Engineer: The target is the plasmid stabilization system protein ParE from Capnocytophaga.

Target sequence: MGKKVKVTWSAVAKIQYYDTLIFWNEHNQSNEYSKKIRAKIKEASSKLSSFPKIGKERPEDREVRQIIVLSHFSLFYRIYEINEDLTEIVIVTFWDNRNDPNKLKF

Starting nanobody, numbered sequentially along the chain: QVQLQESGGGLVQAGGSLRLSCVASGRTDNIRLMVWFRQAPGKERKFVAAIVKDIIEYAESVKGRFTISRDNAKNTVHLQMNSLKPEDTAVYYCHSNDPYSGRSYWGKGTQVTVSS

Folding the sequences together gives this model.
Amino acid sequence: MGKKVKVTWSAVAKIQYYDTLIFWNEHNQSNEYSKKIRAKIKEASSKLSSFPKIGKERPEDREVRQIIVLSHFSLFYRIYEINEDLTEIVIVTFWDNRNDPNKLKF
Amino acid sequence: QVQLQESGGGLVQAGGSLRLSCVASGRTDNIRLMVWFRQAPGKERKFVAAIVKDIIEYAESVKGRFTISRDNAKNTVHLQMNSLKPEDTAVYYCHSNDPYSGRSYWGKGTQVTVSS
């Protein structure tokens, strides 16, 4: 039907994401906030599939783009043109923007 | 300290099935997360499936074909892989971490090879 866009997660990003969900579940003694994070991440992933270039380019590496979720979390991702029929978006980092910025890596 | 050991890999024809297991041992009382990743030759490790308390998630490429399950009595997580395709060929790793210390634990991996 048109060019397919596939969104995949690196191991690093997926671990960071699940660590965040577990942290908030245990901190709050409730899964309400982690459910909200999951819902917004699914929404963001769908937006990336439709609009791969929606994220802001990073000045330190223009091939990395960033979208912000729930004001505090970032998805950092790269876009790869696999062939004429397939684009792959790889989420390379899931980040809590309140963390030490010196530890941020792509 | 946690040790993870994968098993169940092997060579299988396309359309076939395999069941992987990941057994956790050691200090497992803080383990909340069990994730399967896979790594094809020359590529990065990529997410396959996760079980996090009452949450189960799959990569889009494996939905409907793979099923993750947990046996808490044995500290074991299984990955049932059906309708296998050549592109599923990879070393499959299980992963967990301690959310309080941030320590990551990886198994040594099990090879899955799907011939056409």
């Amino acid at each position: 039907m048109g060019k397919k866009v596939k969104v995949t997660w690196s191991a690093v990003a997926k671990i960071q994401y699940y660590d965040t969900l577990i942290f908030w579940n245990e901190h709050n003694q409730s899964n309400e906030y982690s459910k909200k994070i999951r819902a917004k991440i699914k929404e963001a992933s769908s937006k990336l599939s439709s609009f791969p270039k929606i994220g802001k380019e990073r000045p330190e590496d223009r091939e990395v783009r960033q979208i912000i979720v729930l004001s505090h979390f970032s998805l950092f991702y790269r876009i790869y043109e696999i062939n004429e029929d397939l684009t792959e978006i790889v989420i390379v980092t899931f980040w809590d923007n309140r963390n030490d910025p010196n530890k941020l890596k792509f | 300290q946690v040790q993870l050991q994968e098993s169940g890999g092997g060579l299988v024809q396309a359309g076939g099935s395999l069941r992987l297991s990941c057994v956790a041992s050691g200090r497992t009382d803080n383990i909340r997360l069990m994730v399967w990743f896979r790594q094809a030759p020359g590529k990065e490790r990529k997410f396959v499936a996760a079980i996090v308390k009452d949450i189960i998630e799959y990569a889009e490429s494996v939905k409907g074909r793979f099923t993750i399950s947990r046996d808490n009595a044995k500290n074991t997580v299984h990955l049932q892989m059906n309708s296998l395709k050549p592109e599923d060929t990879a070393v499959y790793y299980c992963h967990s971490n301690d959310p309080y210390s941030g320590r990551s634990y990886w198994g040594k991996g099990t090879q899955v090879t799907v011939s056409s």

Analyst: All the structures and binding outcomes here are computed, and none has been measured.

Engineer: What happens with V to F at position 52, in the binder's CDR2?

Analyst: Predicted binding is reduced. V52 rests against Y18 and I22 on a target helix, and with F there the complex has no reliable predicted arrangement. The ring may be too bulky for that space. The starting design remains the current lead.

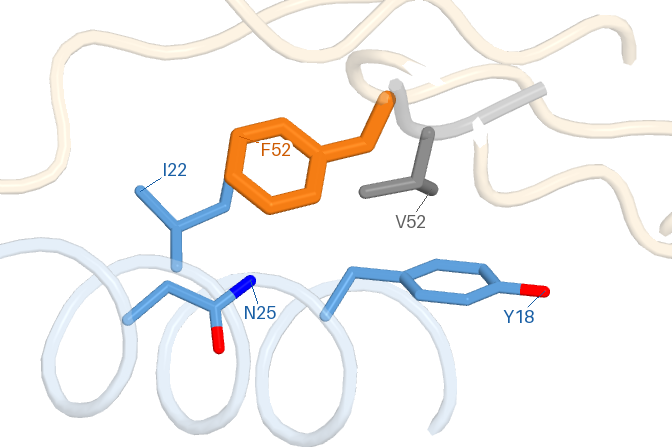
V to F at position 52 near target Y18, I22 and N25, with the old side chain gray, the new one orange and target residues blue. Here and below, any dashes link polar atoms that lie close in one sampled model; the description keeps to bonds found in a majority of the models.

Engineer: And N to R at position 97, in CDR3?

Analyst: Computed binding goes up, making this variant the current lead. N97 donates a hydrogen bond to target D19, whereas R forms a salt bridge with it and lies against both D19 and target I15. Its positive charge and longer reach probably outweigh the contact that binder L33 loses with target I22.

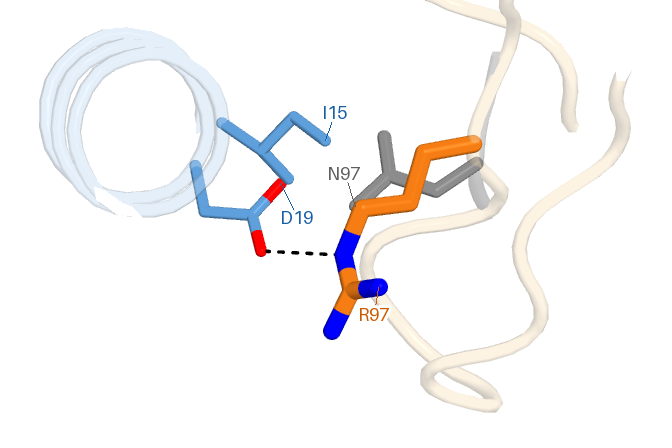
N to R at position 97, with target I15 and D19.

Engineer: With R97 in place, what about E to L at position 57, in CDR2?

Analyst: That is expected to be a much weaker binder. E57 forms salt bridges with target K14 and R38, hydrogen bonds to target Y17 and Y18, and touches Y18 and R38. L can supply neither the charge nor the hydrogen bonds, which may be why no dependable binding mode emerges.

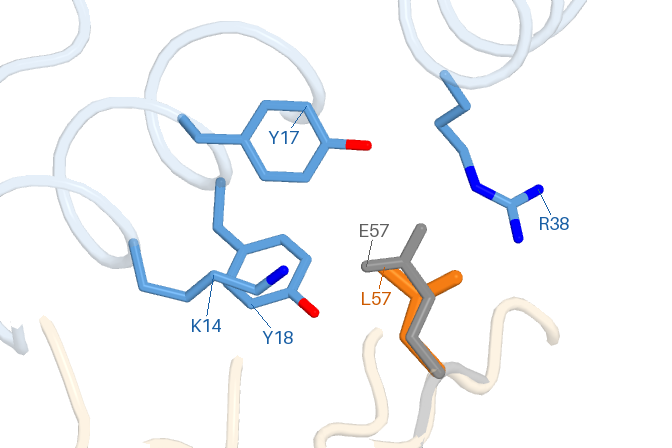
E to L at position 57, overlaid on the earlier design's pose, with target K14, Y17, Y18 and R38.

Engineer: How does R to I at position 97 fare?

Analyst: Predicted binding drops sharply, and the nanobody's placement becomes uncertain. I is hydrophobic and might suit target I15, but it cannot replace the salt bridge from R97 to target D19. The current lead keeps R.

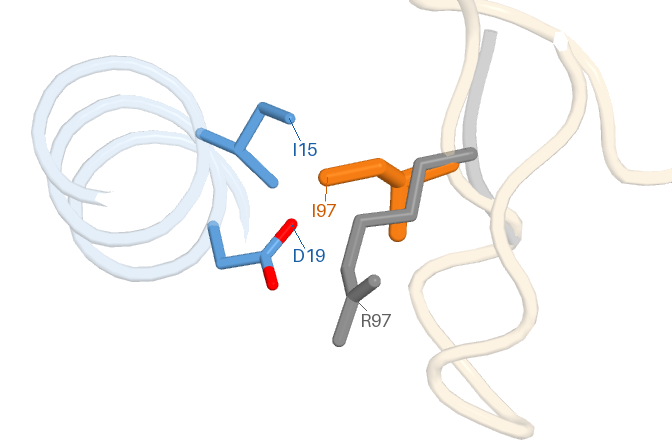
R to I at position 97, overlaid on the earlier design's pose, with target I15 and D19.

Engineer: What does V to G at position 52 do?

Analyst: It is predicted to diminish binding. Where V meets target Y18 and I22, G only grazes I22, and the nanobody shifts. Binder R32, L33 and I55 gain contacts with target E26, I22 and L21, respectively. However, binder V35 leaves target Y18, I55 leaves target R38, and E57 loses its salt bridge to target K14. Taken with the F result, this suggests that a modest side chain helps seat the loop, so V stays.

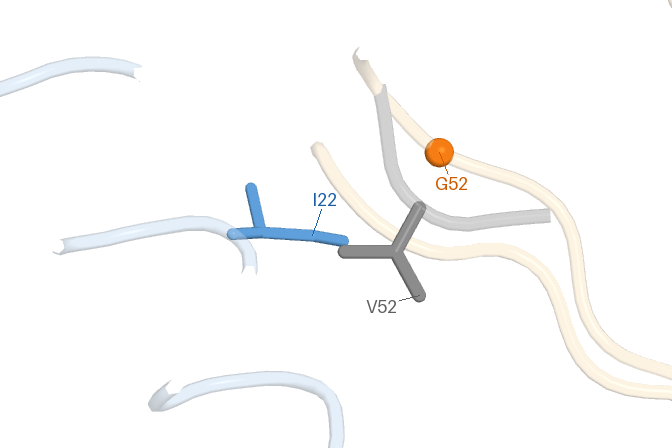
V to G at position 52 beside target I22, with the old binder overlaid on the new pose.

Engineer: What about A to V at position 50 together with D to S at position 54?

Analyst: Computed binding falls steeply, with no trustworthy model of the complex. In the current lead, these CDR2 residues do different jobs: A50 sits against target Y18, and D54 hydrogen bonds to target N31. V might crowd the tyrosine and S might miss the hydrogen bond, but their effects cannot be separated.

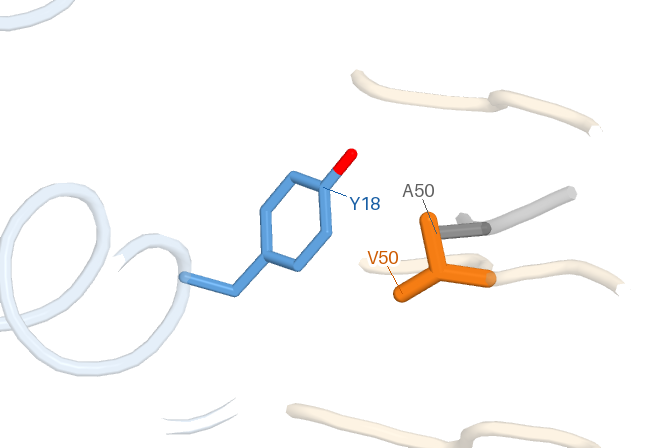
A to V at position 50, with target Y18.

Engineer: And R to L at position 97?

Analyst: This variant is expected to be a far weaker binder, with no convincing placement. L branches farther from the backbone than I, yet it too removes the salt bridge to target D19. Even the original N ranks above both, which suggests that D19 needs a polar partner.

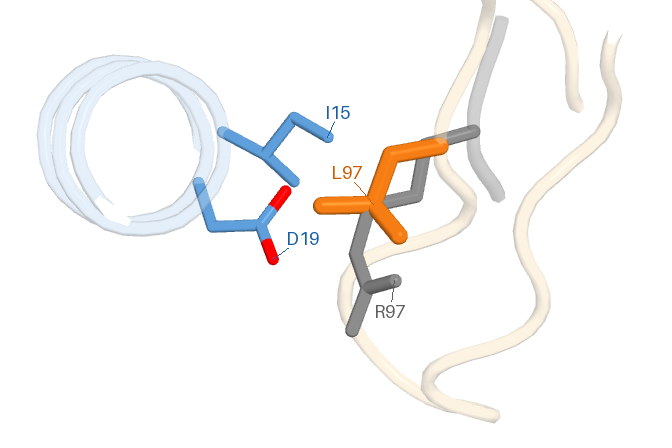
R to L at position 97, overlaid on the earlier design's pose, with target I15 and D19.

Engineer: What comes of I to F at position 55, in CDR2?

Analyst: Predicted binding is improved, and F55 joins R97 in the current lead. I55 contacts only target R38, while F also reaches target Y18 and L21, although binder V52 loses touch with Y18. The broad ring probably covers this hydrophobic patch better, and aromatic faces generally sit well against arginine.

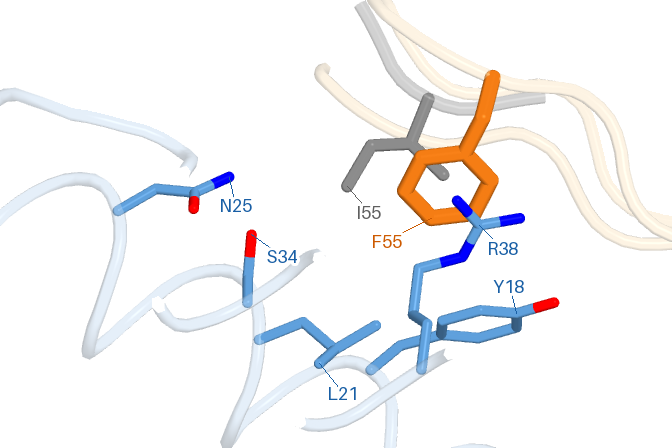
I to F at position 55, with target Y18, L21, N25, S34 and R38.

Engineer: Next, D to E at position 98 with P to G at position 99, both in CDR3?

Analyst: The pair is predicted to boost binding, and both substitutions enter the current lead. D98 has no consistent target contact, and E only brushes target I22. P99 rests on I22, while G just skims I22 and target E26. Next door, binder Y100 gains contact with target F23 and now hydrogen bonds to E26 through its backbone instead of its side chain. Meanwhile, binder R97 loses contact with target I15, and E57 lies less closely against target R38 but keeps the salt bridge. A more flexible loop may let Y100 settle, though neither substitution can be credited alone.

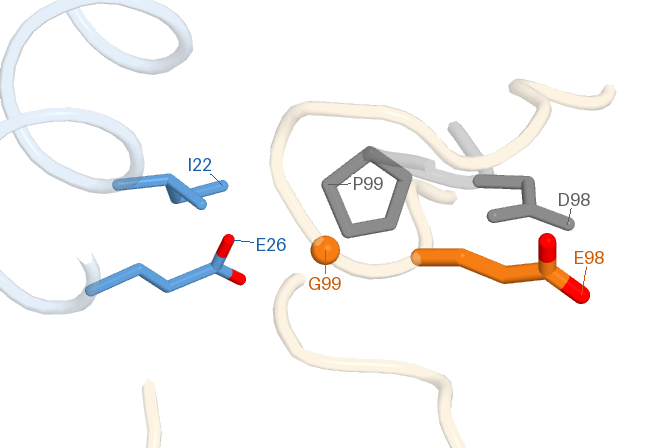
D to E at position 98 and P to G at position 99, with target I22 and E26.

Engineer: What about F to D at position 55 with E to M at position 57?

Analyst: Computed binding goes down a long way, and the binding mode is unresolved. D removes the ring that lies against target Y18 and R38. M removes the carboxylate that pairs with target K14 and R38 and hydrogen bonds to Y18. Either loss could matter, and an acid at 55 apparently does not compensate.

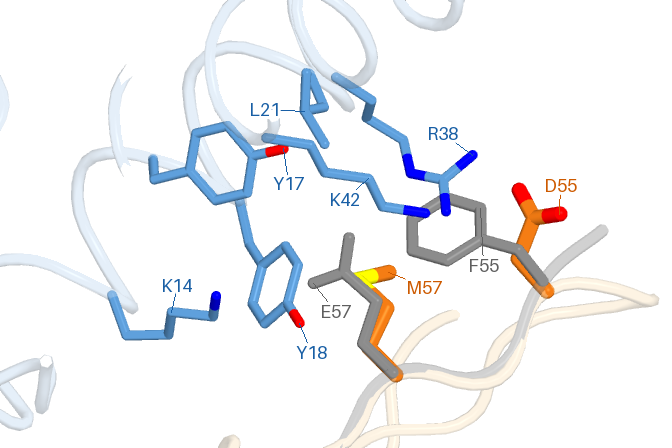
F to D at position 55 and E to M at position 57, overlaid on the earlier design's pose, with target K14, Y17, Y18, L21, R38 and K42.

Engineer: And D to T at position 54 with F to R at position 55?

Analyst: Predicted binding is greatly reduced, leaving no credible arrangement of the complex. T may not preserve the hydrogen bond from D54 to target N31. R replaces the ring against target Y18 and R38 with a positive charge that R38 could repel. How much each contributes is unknown.

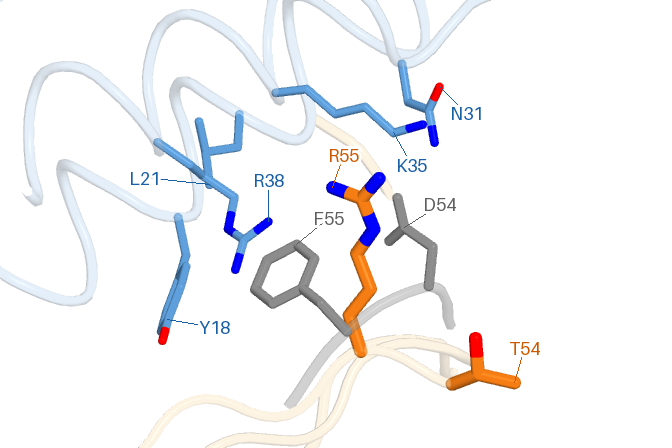
D to T at position 54 and F to R at position 55, overlaid on the earlier design's pose, with target Y18, L21, N31, K35 and R38.

Engineer: How about A to Y at position 50 with G to V at position 99?

Analyst: That is expected to be a much weaker binder, and it cannot be placed reliably. Y adds considerable bulk where A50 meets target Y18, while V could stiffen the loop where G99 skims target I22 and E26. Both variants that enlarge position 50 fare badly, but each carries another substitution, so crowding is only a possibility.

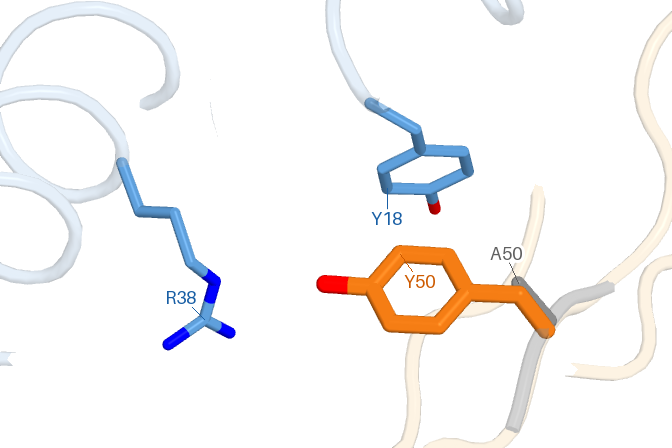
A to Y at position 50, overlaid on the earlier design's pose, with target Y18 and R38.

Engineer: What follows from R to H at position 32, in CDR1, with F to E at position 55?

Analyst: Together they are predicted to diminish binding, so neither is kept. R32 has a salt bridge to target E26, whereas H makes no lasting contact. E55 still touches target R38 but lacks the ring's contact with target Y18. Binder V52 regains Y18, and D54 loses its hydrogen bond to target N31. Either substitution could account for the decline.

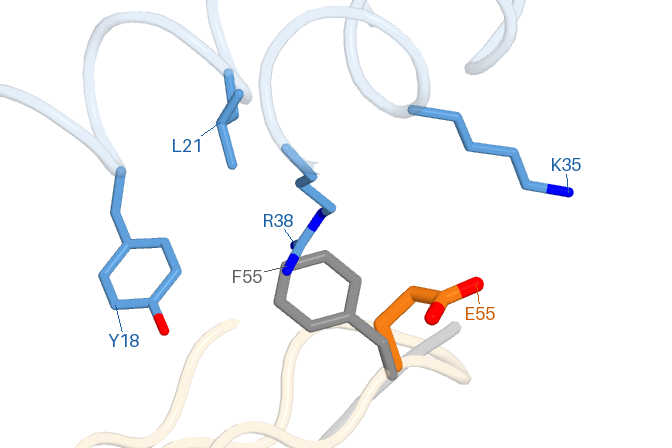
F to E at position 55, with target Y18, L21, K35 and R38.

Engineer: And R to K at position 32 alone?

Analyst: Predicted binding is essentially unchanged. K keeps the positive charge but only grazes target I22 and E26, without the salt bridge that R makes. That bridge therefore seems to contribute little. The current lead retains R32.

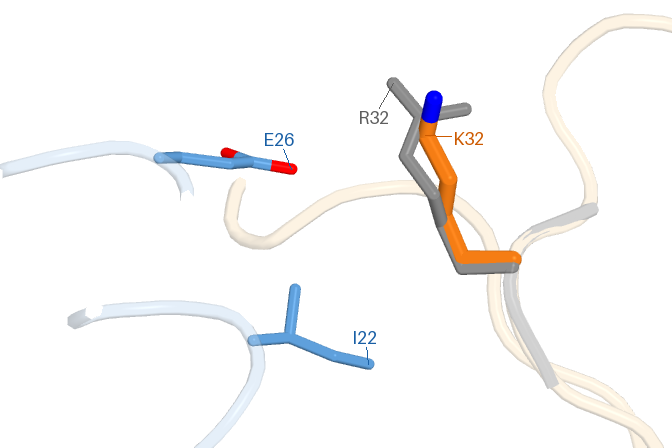
R to K at position 32, with target I22 and E26.

Engineer: What if R to K at position 32 comes with G to F at position 99?

Analyst: Computed binding goes down. Here K32 does form a salt bridge with target E26, and it touches target I22. F99 lies against target I22, F23 and E26, far more contact than G makes, and binder R97 regains target I15. But binder Y100 loses both its contact with F23 and its backbone hydrogen bond to E26. Since K32 alone is neutral, F99 is the likely cause, perhaps by displacing Y100.

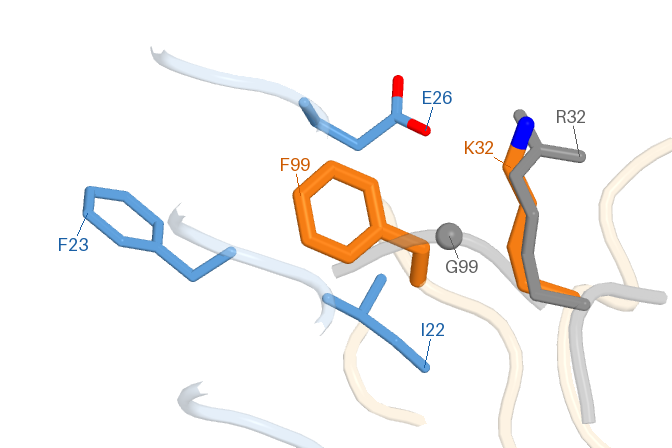
R to K at position 32 and G to F at position 99, with target I22, F23 and E26.

Engineer: What does F to K at position 55 give?

Analyst: A large fall in predicted binding, with no well-defined complex. The ring against target Y18 and R38 gives way to a positive charge beside R38. Repulsion would fit the similarly steep drop in the variant carrying R55.

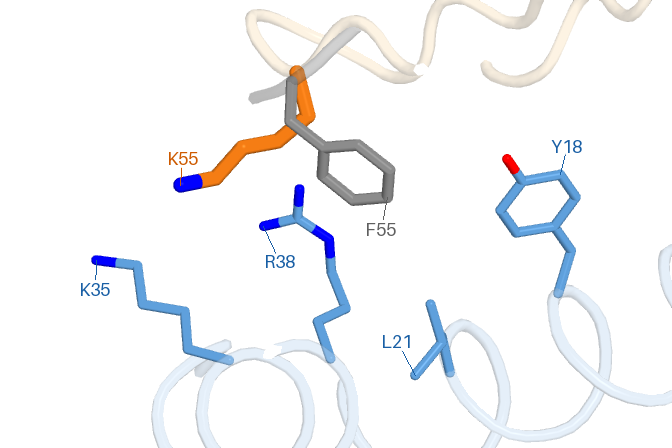
F to K at position 55, overlaid on the earlier design's pose, with target Y18, L21, K35 and R38.

Engineer: And E to D at position 57?

Analyst: This is expected to be a weaker binder. D preserves the salt bridge to target K14 and the hydrogen bond to target Y18, but loses the bridge to target R38 and the close fit against Y18. Being one carbon shorter, it probably cannot reach both basic residues. E57 stays.

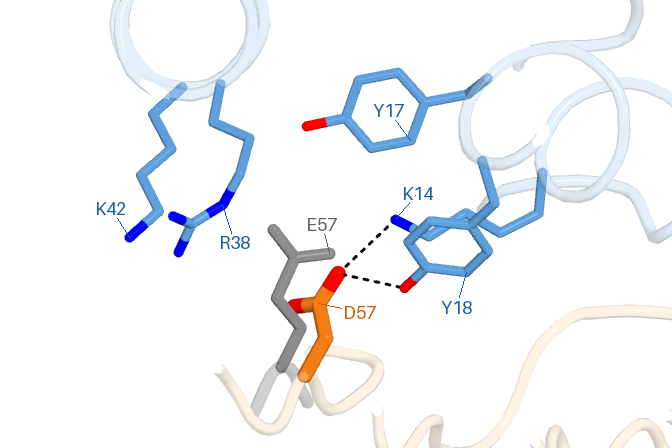
E to D at position 57, with target K14, Y17, Y18, R38 and K42.

Engineer: Which design is best overall?

Analyst: The current lead, with I to F at position 55, N to R at position 97, D to E at position 98 and P to G at position 99. It is expected to be a much stronger binder than the start, and its interface is predicted with confidence.

Final sequence: QVQLQESGGGLVQAGGSLRLSCVASGRTDNIRLMVWFRQAPGKERKFVAAIVKDFIEYAESVKGRFTISRDNAKNTVHLQMNSLKPEDTAVYYCHSREGYSGRSYWGKGTQVTVSS

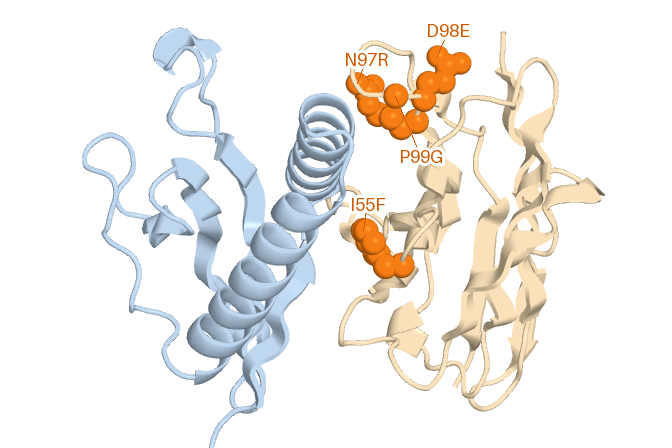
The whole final complex, with the target pale blue, the binder pale orange and side chains that differ from the start shown as orange spheres.

Engineer: So what does this target want from a binder?

Analyst: The predictions favor hydrophobic cover for its helical face, with matched charges alongside. Binder L33, V35, F47, A50 and F55 surround target Y18, while binder F37, H95 and W106 meet target I15. In the framework, R45 and F47 make backbone hydrogen bonds to target A11 and W9, and K46 pairs with target E88, though no variant tests these.

The clearest preferences are E at binder position 57, long enough to bridge target K14 and R38, R at 97 for target D19, and an aromatic ring at 55. V suits 52, and E98 with G99 appears to let binder Y100 reach target F23 and E26. Position 32 accepts R or K. A50 and D54 are reasonable to keep, although neither is changed alone.

The predictions argue against positive charge at 55, a hydrophobic or shortened side chain at 57, aliphatic residues at 97, and either F or G at 52. Bulk at 99 also looks unfavorable, even when it adds contacts of its own.